The target is the AMP-activated protein kinase glycogen-binding domain-containing protein from a Thermoplasmatota archaeon.

Target sequence: MGRKGYKMKEDTVVFILEDHLDADEVFVVGNFMGWESGEKDWRMELVDGHWELEVEKDRLSGGFDEFTFVVDGEWLDADKDAENVNYCAGHGYRYVIE

Starting antibody Fv, numbered sequentially along each chain: VH: EVQLVESGGGLVQPGGSLRLSCAASGFTFRSYIDHWVRQAPGKGLEWVASIYVNYGDTYYADSVKGRFTISADTSKNTAYLQMNSLRAEDTAVYYCARDSGINMEYWGQGTLVTVSS VL: DIQMTQSPSSLSASVGDRVTITCRASQRVNRNDEVAWYQQKPGKAPKLLIYSNSRLLSGVPSRFSGSRSGTDFTLTISSLQPEDFATYYCQQYGYGPQLTFGQGTKVEIK

Structure prediction before any mutation:
Amino acid sequence: MGRKGYKMKEDTVVFILEDHLDADEVFVVGNFMGWESGEKDWRMELVDGHWELEVEKDRLSGGFDEFTFVVDGEWLDADKDAENVNYCAGHGYRYVIE
Amino acid sequence: EVQLVESGGGLVQPGGSLRLSCAASGFTFRSYIDHWVRQAPGKGLEWVASIYVNYGDTYYADSVKGRFTISADTSKNTAYLQMNSLRAEDTAVYYCARDSGINMEYWGQGTLVTVSS
Amino acid sequence: DIQMTQSPSSLSASVGDRVTITCRASQRVNRNDEVAWYQQKPGKAPKLLIYSNSRLLSGVPSRFSGSRSGTDFTLTISSLQPEDFATYYCQQYGYGPQLTFGQGTKVEIK
């Protein structure tokens, strides 16, 4: 149990997906970029056994943010056992940044 | 081509039961939410129930709790709405809709349920 | 429970007019409250137009737009076309398991 999907640094946020290592492409989607799948700036890179994307904090909305991952065109459910997960009938399980 | 097709609507007496089906085809997403949304004749849209298919979590509008059960059989790509203890106010066209991450992007054409003595 | 009060309930307008439809949420849950807009023509299933308050679904004409100010959500059609004759619904879906549709706004073309 604990927070999943990201690490907060001083000036950046690092999105992390530790699964789906055989995927061709993984994207971050969230309220801060309008939930648009396949956006170039939100494509993750496979680094040392996990998917990773580091962005400046000013790319976020600066408050309560929600996100998930899209793996080869499929939207992932956030891990509902994690501490930082919301459910919305329109969007399913999503990770929370606060 | 993606498609949702509802079936199972019909005429039923108050207190009766009916089961609706929503057959899906052409979808490749493994994570999605199926919804039932109804529309009484001449009225607006009313959300009825949702199932988060991957986890089996279900959610209901207060007006149907205890009487309706949503379920899914992923091996048949089909969602169901079991409607028990039907009332006249349940008369509506019932749509199924699928949310693959944006909102209810995909809709069937609806099946009519008439509850009348 | 969040109620969505949609106004007006109906309107008549000429081709080329700017049309505005408003939904008001009964309360604000958090800053990520989200609204979708649907179009429904007689005898047809609803069609999603806008999600996340302002994002157009692919294939939706650019004359449609959505915006938010506090608990007020607005659908705008910048230049009404004959094919826009329909009923429009807002739908709140931002936080929690309940979904709520507005009552609908019927748009009639003169």

All structures and outcomes here are computed predictions, and none has been confirmed by experiment.

The first variant makes two edits in CDR-L3, light-chain P97Y and L99M, and predicted affinity is lower. In the parent sequence, the proline rests against target Y87 and the leucine against target A89. Longer side chains may fit poorly here, but the variant has no reliable modelled pose to show it.

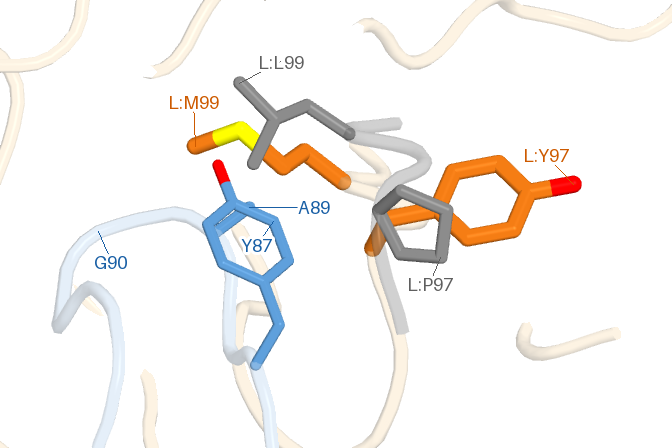
Light-chain P97Y and L99M, with old side chains in gray, new ones in orange, and target Y87, A89 and G90 in blue. Dashes in these pictures mark polar contacts in a single prediction; a bond that most other predictions lack is treated as absent in the text.

Heavy-chain I102V with light-chain Y51W also lowers predicted affinity. The CDR-H3 isoleucine only grazes target G90 and H91, while the framework tyrosine hydrogen-bonds to target E36. Tryptophan lacks the hydroxyl and could lose that bond, though the new contacts are uncertain.

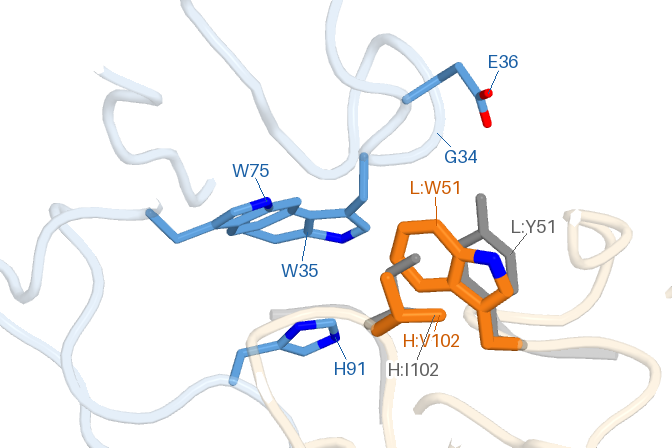
Light-chain Y51W and heavy-chain I102V near target W35, E36, W75 and H91.

Predicted affinity is lower with heavy-chain I33S and light-chain Y93P. The CDR-H1 isoleucine lies against target A89, and the CDR-L3 tyrosine covers target C88, G90 and H91. Both edits remove nonpolar surface, a plausible cost, but the variant cannot be placed with confidence.

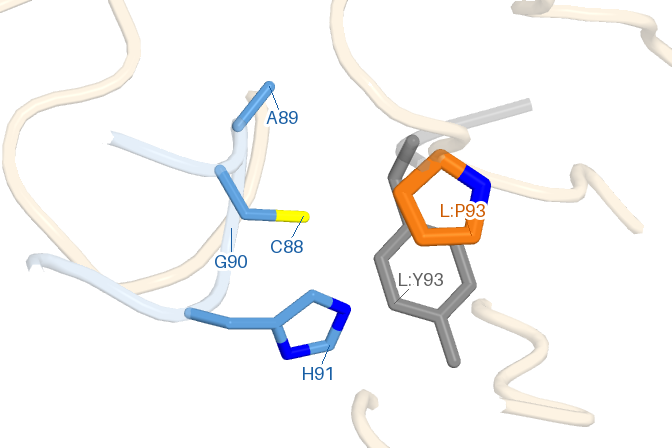
Light-chain Y93P beside target C88, A89, G90 and H91.

Pairing light-chain Y93P with heavy-chain D57G gives lower predicted affinity too. The CDR-H2 aspartate forms a salt bridge with target K80 and a hydrogen bond with target Y93. No dependable pose emerges, but glycine has no side chain to take over these jobs.

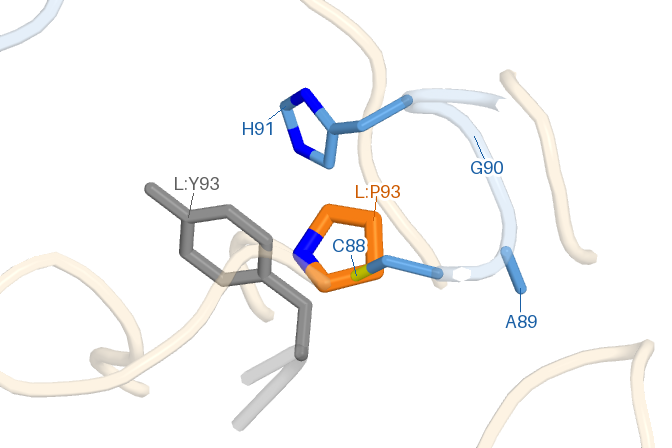
Light-chain Y93P and the target stretch from C88 to H91.

Light-chain Y93S on its own lowers predicted affinity. Serine keeps a hydroxyl but gives up the ring that meets target C88, G90 and H91. This may leave a gap, although where the serine sits is unresolved.

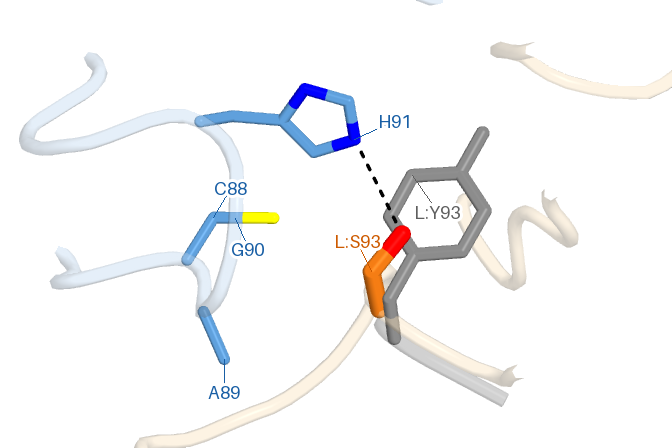
Light-chain Y93S next to target C88, G90 and H91.

With heavy-chain S31R and G101Y, predicted affinity is again lower. The CDR-H1 serine hydrogen-bonds to target D77, and the CDR-H3 glycine brushes target W75, G90 and H91. Either large replacement could crowd this area; without a trustworthy pose, that remains a guess.

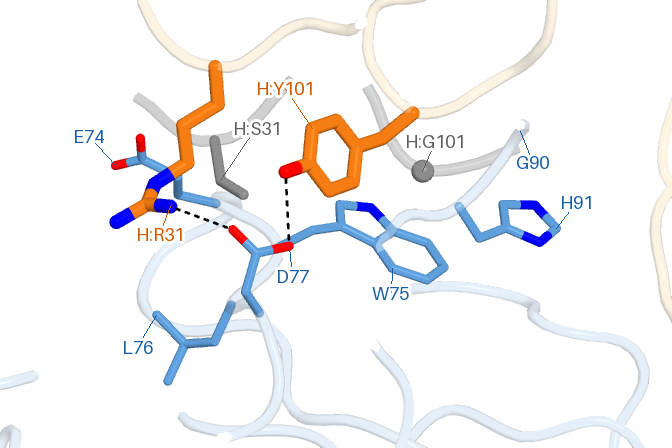
Heavy-chain S31R and G101Y among target W75, D77, G90 and H91.

Two CDR-H2 edits, heavy-chain D57S and Y59F, together lower predicted affinity. In the parent sequence, the aspartate pairs with target K80 and the tyrosine leans on target Y87. The new geometry is unclear, but since phenylalanine keeps the ring, the lost charge seems the likelier cause.

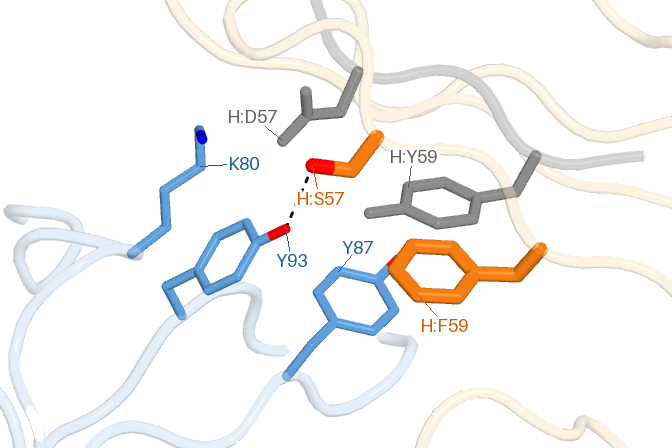
Heavy-chain D57S and Y59F with target K80, Y87 and Y93.

The variant carrying heavy-chain F29V and light-chain Y95W has lower predicted affinity. The CDR-H1 phenylalanine just reaches target G73 and E74, and the CDR-L3 tyrosine has no stable partner on the target. These sparse contacts do not explain the result, and the variant's placement is uncertain.

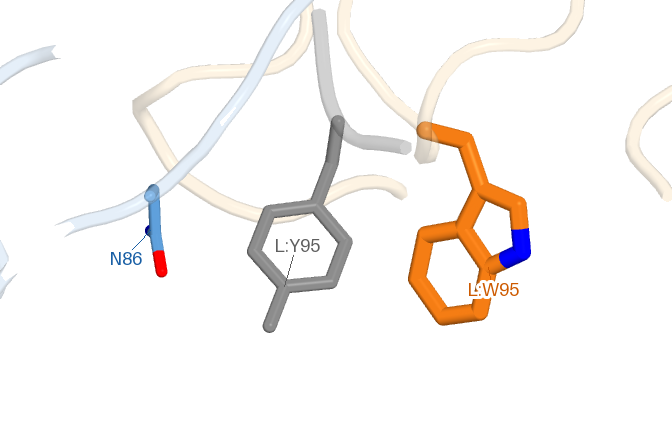
Light-chain Y95W near target N86, with the variant laid onto the parent sequence's pose.

Combining heavy-chain G101L with light-chain Y93S makes predicted affinity much higher. Where glycine made only glancing contact, leucine nestles against target W75, D77 and H91, and its backbone hydrogen-bonds to H91. The new serine bonds to the same histidine. Nearby, heavy-chain I102 settles against target W75, and heavy-chain N103 gains a backbone-to-backbone hydrogen bond with target G90.

There are apparent costs: heavy-chain I33 and H35 lose contact with target A89, heavy-chain N54 loses its bond to target D77, and light-chain E34 approaches the like charge of target E66. Because the serine edit alone was unfavorable, the leucine appears to drive the gain, probably by filling space that glycine left empty. Whether it needs the serine is untested. Both edits enter the parent sequence.

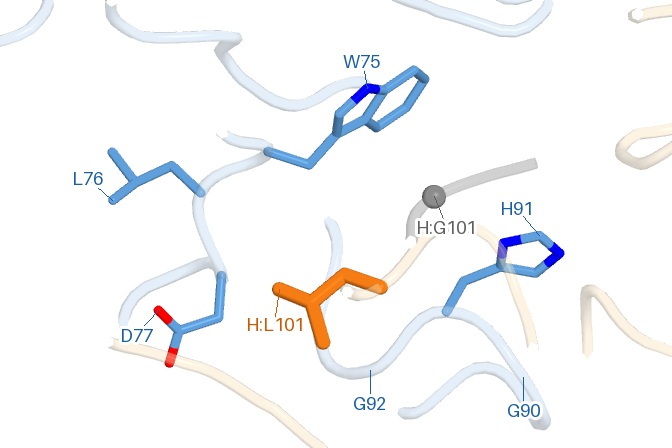
Heavy-chain G101L amid target W75, L76, D77 and H91.

Against this new parent sequence, heavy-chain N54G with light-chain Y51K has much lower predicted affinity. The CDR-H2 asparagine now has no lasting target contact, and the tyrosine only skims target W75. Such light contacts do not account for the drop, and no reliable pose shows the replacements.

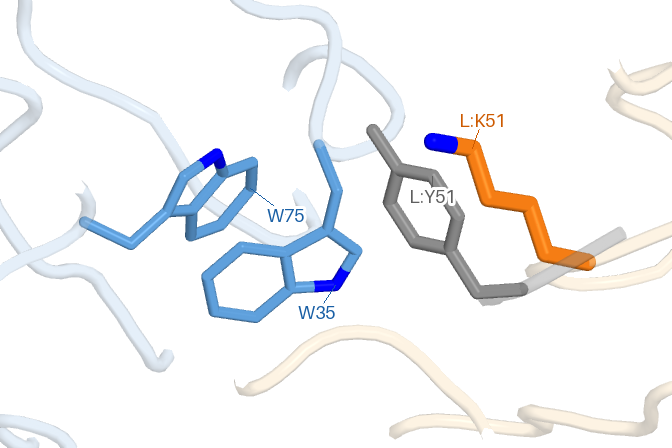
Light-chain Y51K near target W35 and W75.

Heavy-chain N54R leaves predicted affinity about the same. Unlike the unengaged asparagine, arginine reaches target D77 and forms a salt bridge, but heavy-chain L101 loses its backbone bond to target H91. The two changes may cancel, and the edit is not kept.

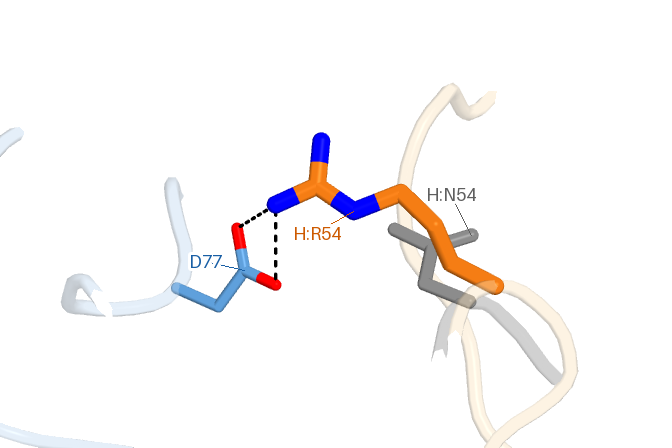
Heavy-chain N54R beside target D77.

Predicted affinity is much lower for heavy-chain D57N with light-chain N32D. The first edit removes the charge that pairs with target K80. The second puts an acid in CDR-L1, where asparagine touches target N31, near acidic target D65 and E66. Lost attraction and new repulsion are both plausible, though the pose is too uncertain to tell.

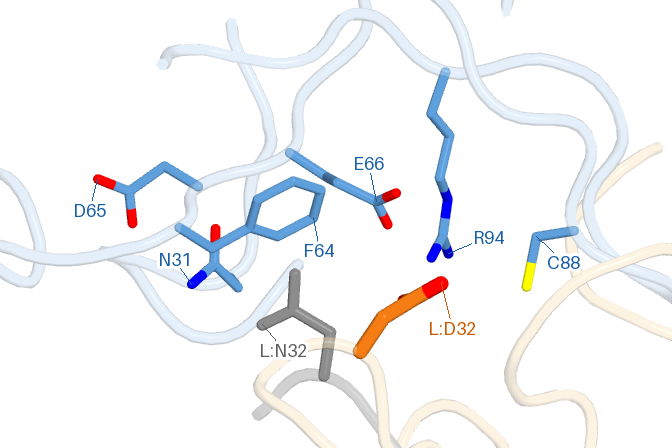
Light-chain N32D with target N31, F64, D65 and E66.

The single edit heavy-chain I33F also gives much lower predicted affinity. In the current parent sequence, the isoleucine sits against target Y87. The variant finds no convincing placement, which may mean that a rigid aromatic ring is too bulky here.

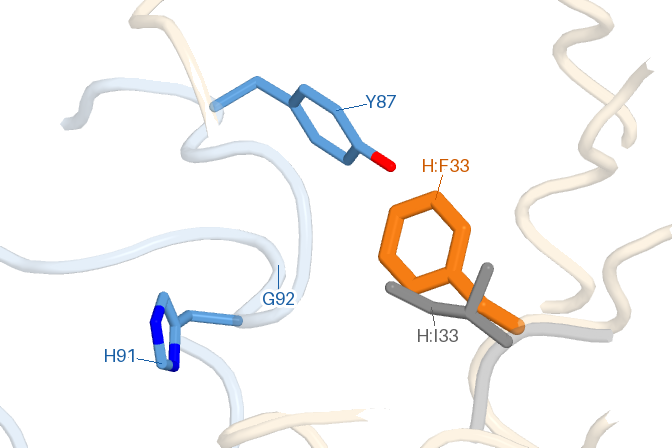
Heavy-chain I33F near target Y87, H91 and G92, with the variant laid onto the parent sequence's pose.

With light-chain R55N, predicted affinity is much higher. The CDR-L2 arginine hydrogen-bonds to the backbone of target G34, lies along target W35 and E36, and forms a salt bridge with E36. Asparagine gives up that bridge but still touches E36, and it bonds to the backbones of both G34 and W35. Elsewhere, heavy-chain Y55 gains contact with target D77. A short amide seems to suit this loop's backbone better than a long, charged side chain. The edit is carried forward.

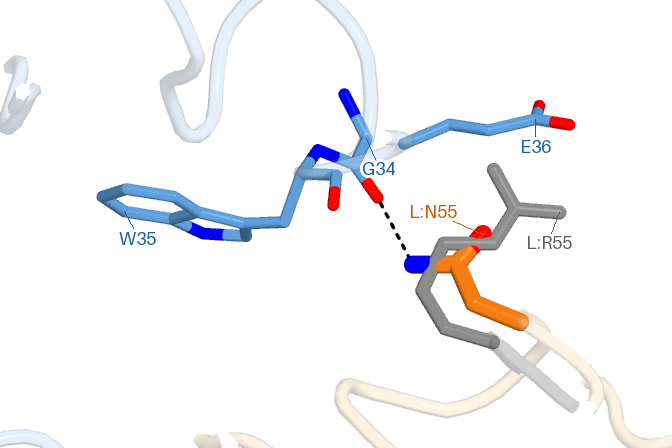
Light-chain R55N alongside target G34, W35 and E36.

Heavy-chain Y59F with light-chain Y51E lowers predicted affinity. Phenylalanine preserves the contact with target Y87, whereas glutamate loses the tyrosine's hold on target W75. Heavy-chain I33, H35 and D99 gain contacts around target G90 and H91, but heavy-chain L101 lets go of H91 and heavy-chain Y52 leaves target Y87. The missing light-chain ring is a likely cause, though this pair cannot isolate it.

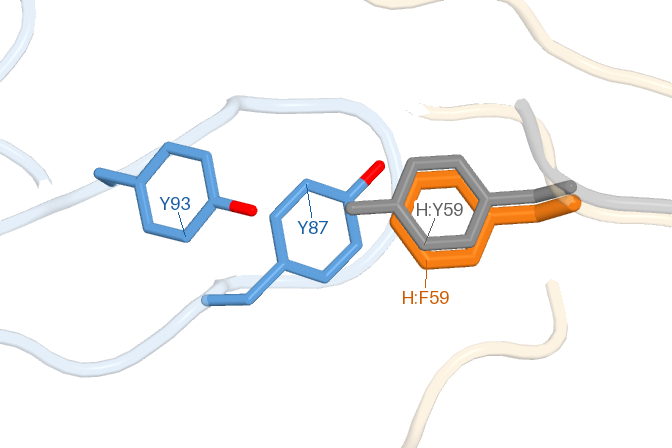
Heavy-chain Y59F beside target Y87 and Y93.

Heavy-chain Y52H together with Y59F yields higher predicted affinity. The smaller CDR-H2 histidine retains the hydrogen bond to target D77 and the contacts with target D77 and Y93, while releasing target Y87 and G92. Phenylalanine stays against Y87. Heavy-chain Y55 adds a bond to the backbone of target K80, and heavy-chain R30 loses a salt bridge with target E74. The loop may seat better with these trimmer rings, but neither edit can take sole credit. Both are kept.

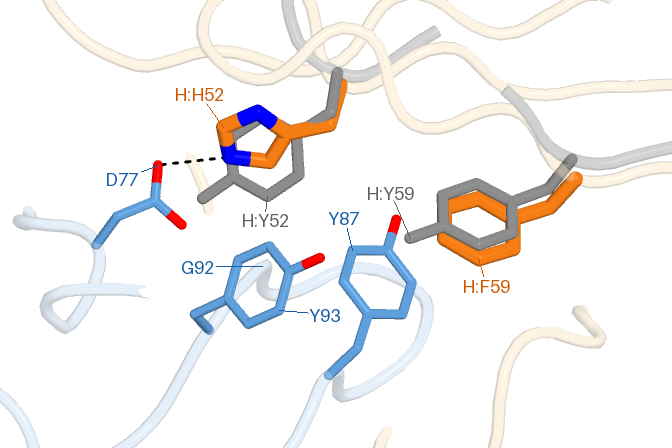
Heavy-chain Y52H and Y59F with target D77, Y87, G92 and Y93.

The best design carries heavy-chain Y52H, Y59F and G101L with light-chain R55N and Y93S. Its interface is confidently modelled, and its predicted affinity is much higher than the starting antibody's.

Final sequence: VH: EVQLVESGGGLVQPGGSLRLSCAASGFTFRSYIDHWVRQAPGKGLEWVASIHVNYGDTFYADSVKGRFTISADTSKNTAYLQMNSLRAEDTAVYYCARDSLINMEYWGQGTLVTVSS VL: DIQMTQSPSSLSASVGDRVTITCRASQRVNRNDEVAWYQQKPGKAPKLLIYSNSNLLSGVPSRFSGSRSGTDFTLTISSLQPEDFATYYCQQSGYGPQLTFGQGTKVEIK

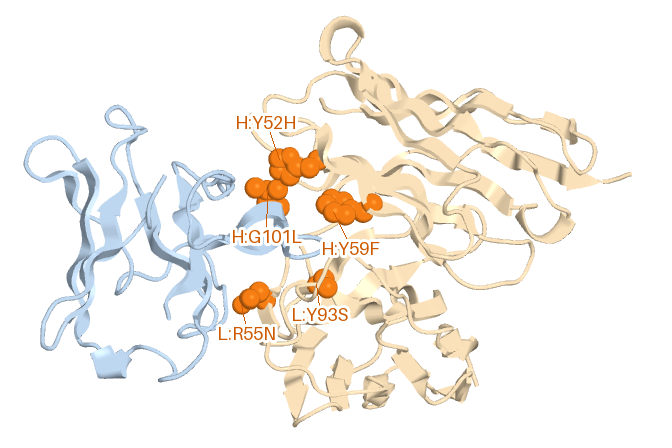
The whole final complex, with the target in pale blue, the binder in pale orange, and side chains that differ from the start as orange spheres.

For this target, the predictions favor an aliphatic side chain, leucine, at heavy-chain 101, set against target W75, L76, D77 and H91. Heavy-chain I102 and light-chain Y51 add cover for W75, and a small hydrogen-bonding residue at light-chain 93 suits H91 once the leucine is present. At light-chain 55, they favor a short amide that bonds to the backbone of target G34 and W35.

In heavy-chain CDR-H2, the favored arrangement has rings at 52, 55 and 59 against target D77, Y93 and Y87, and an acid at 57 facing target K80. The predictions argue against phenylalanine at heavy-chain 33. More tentatively, because these edits only came in pairs, they discourage removing the charge of heavy-chain D57, replacing light-chain Y51, or placing an acid at light-chain 32 or proline at light-chain 93.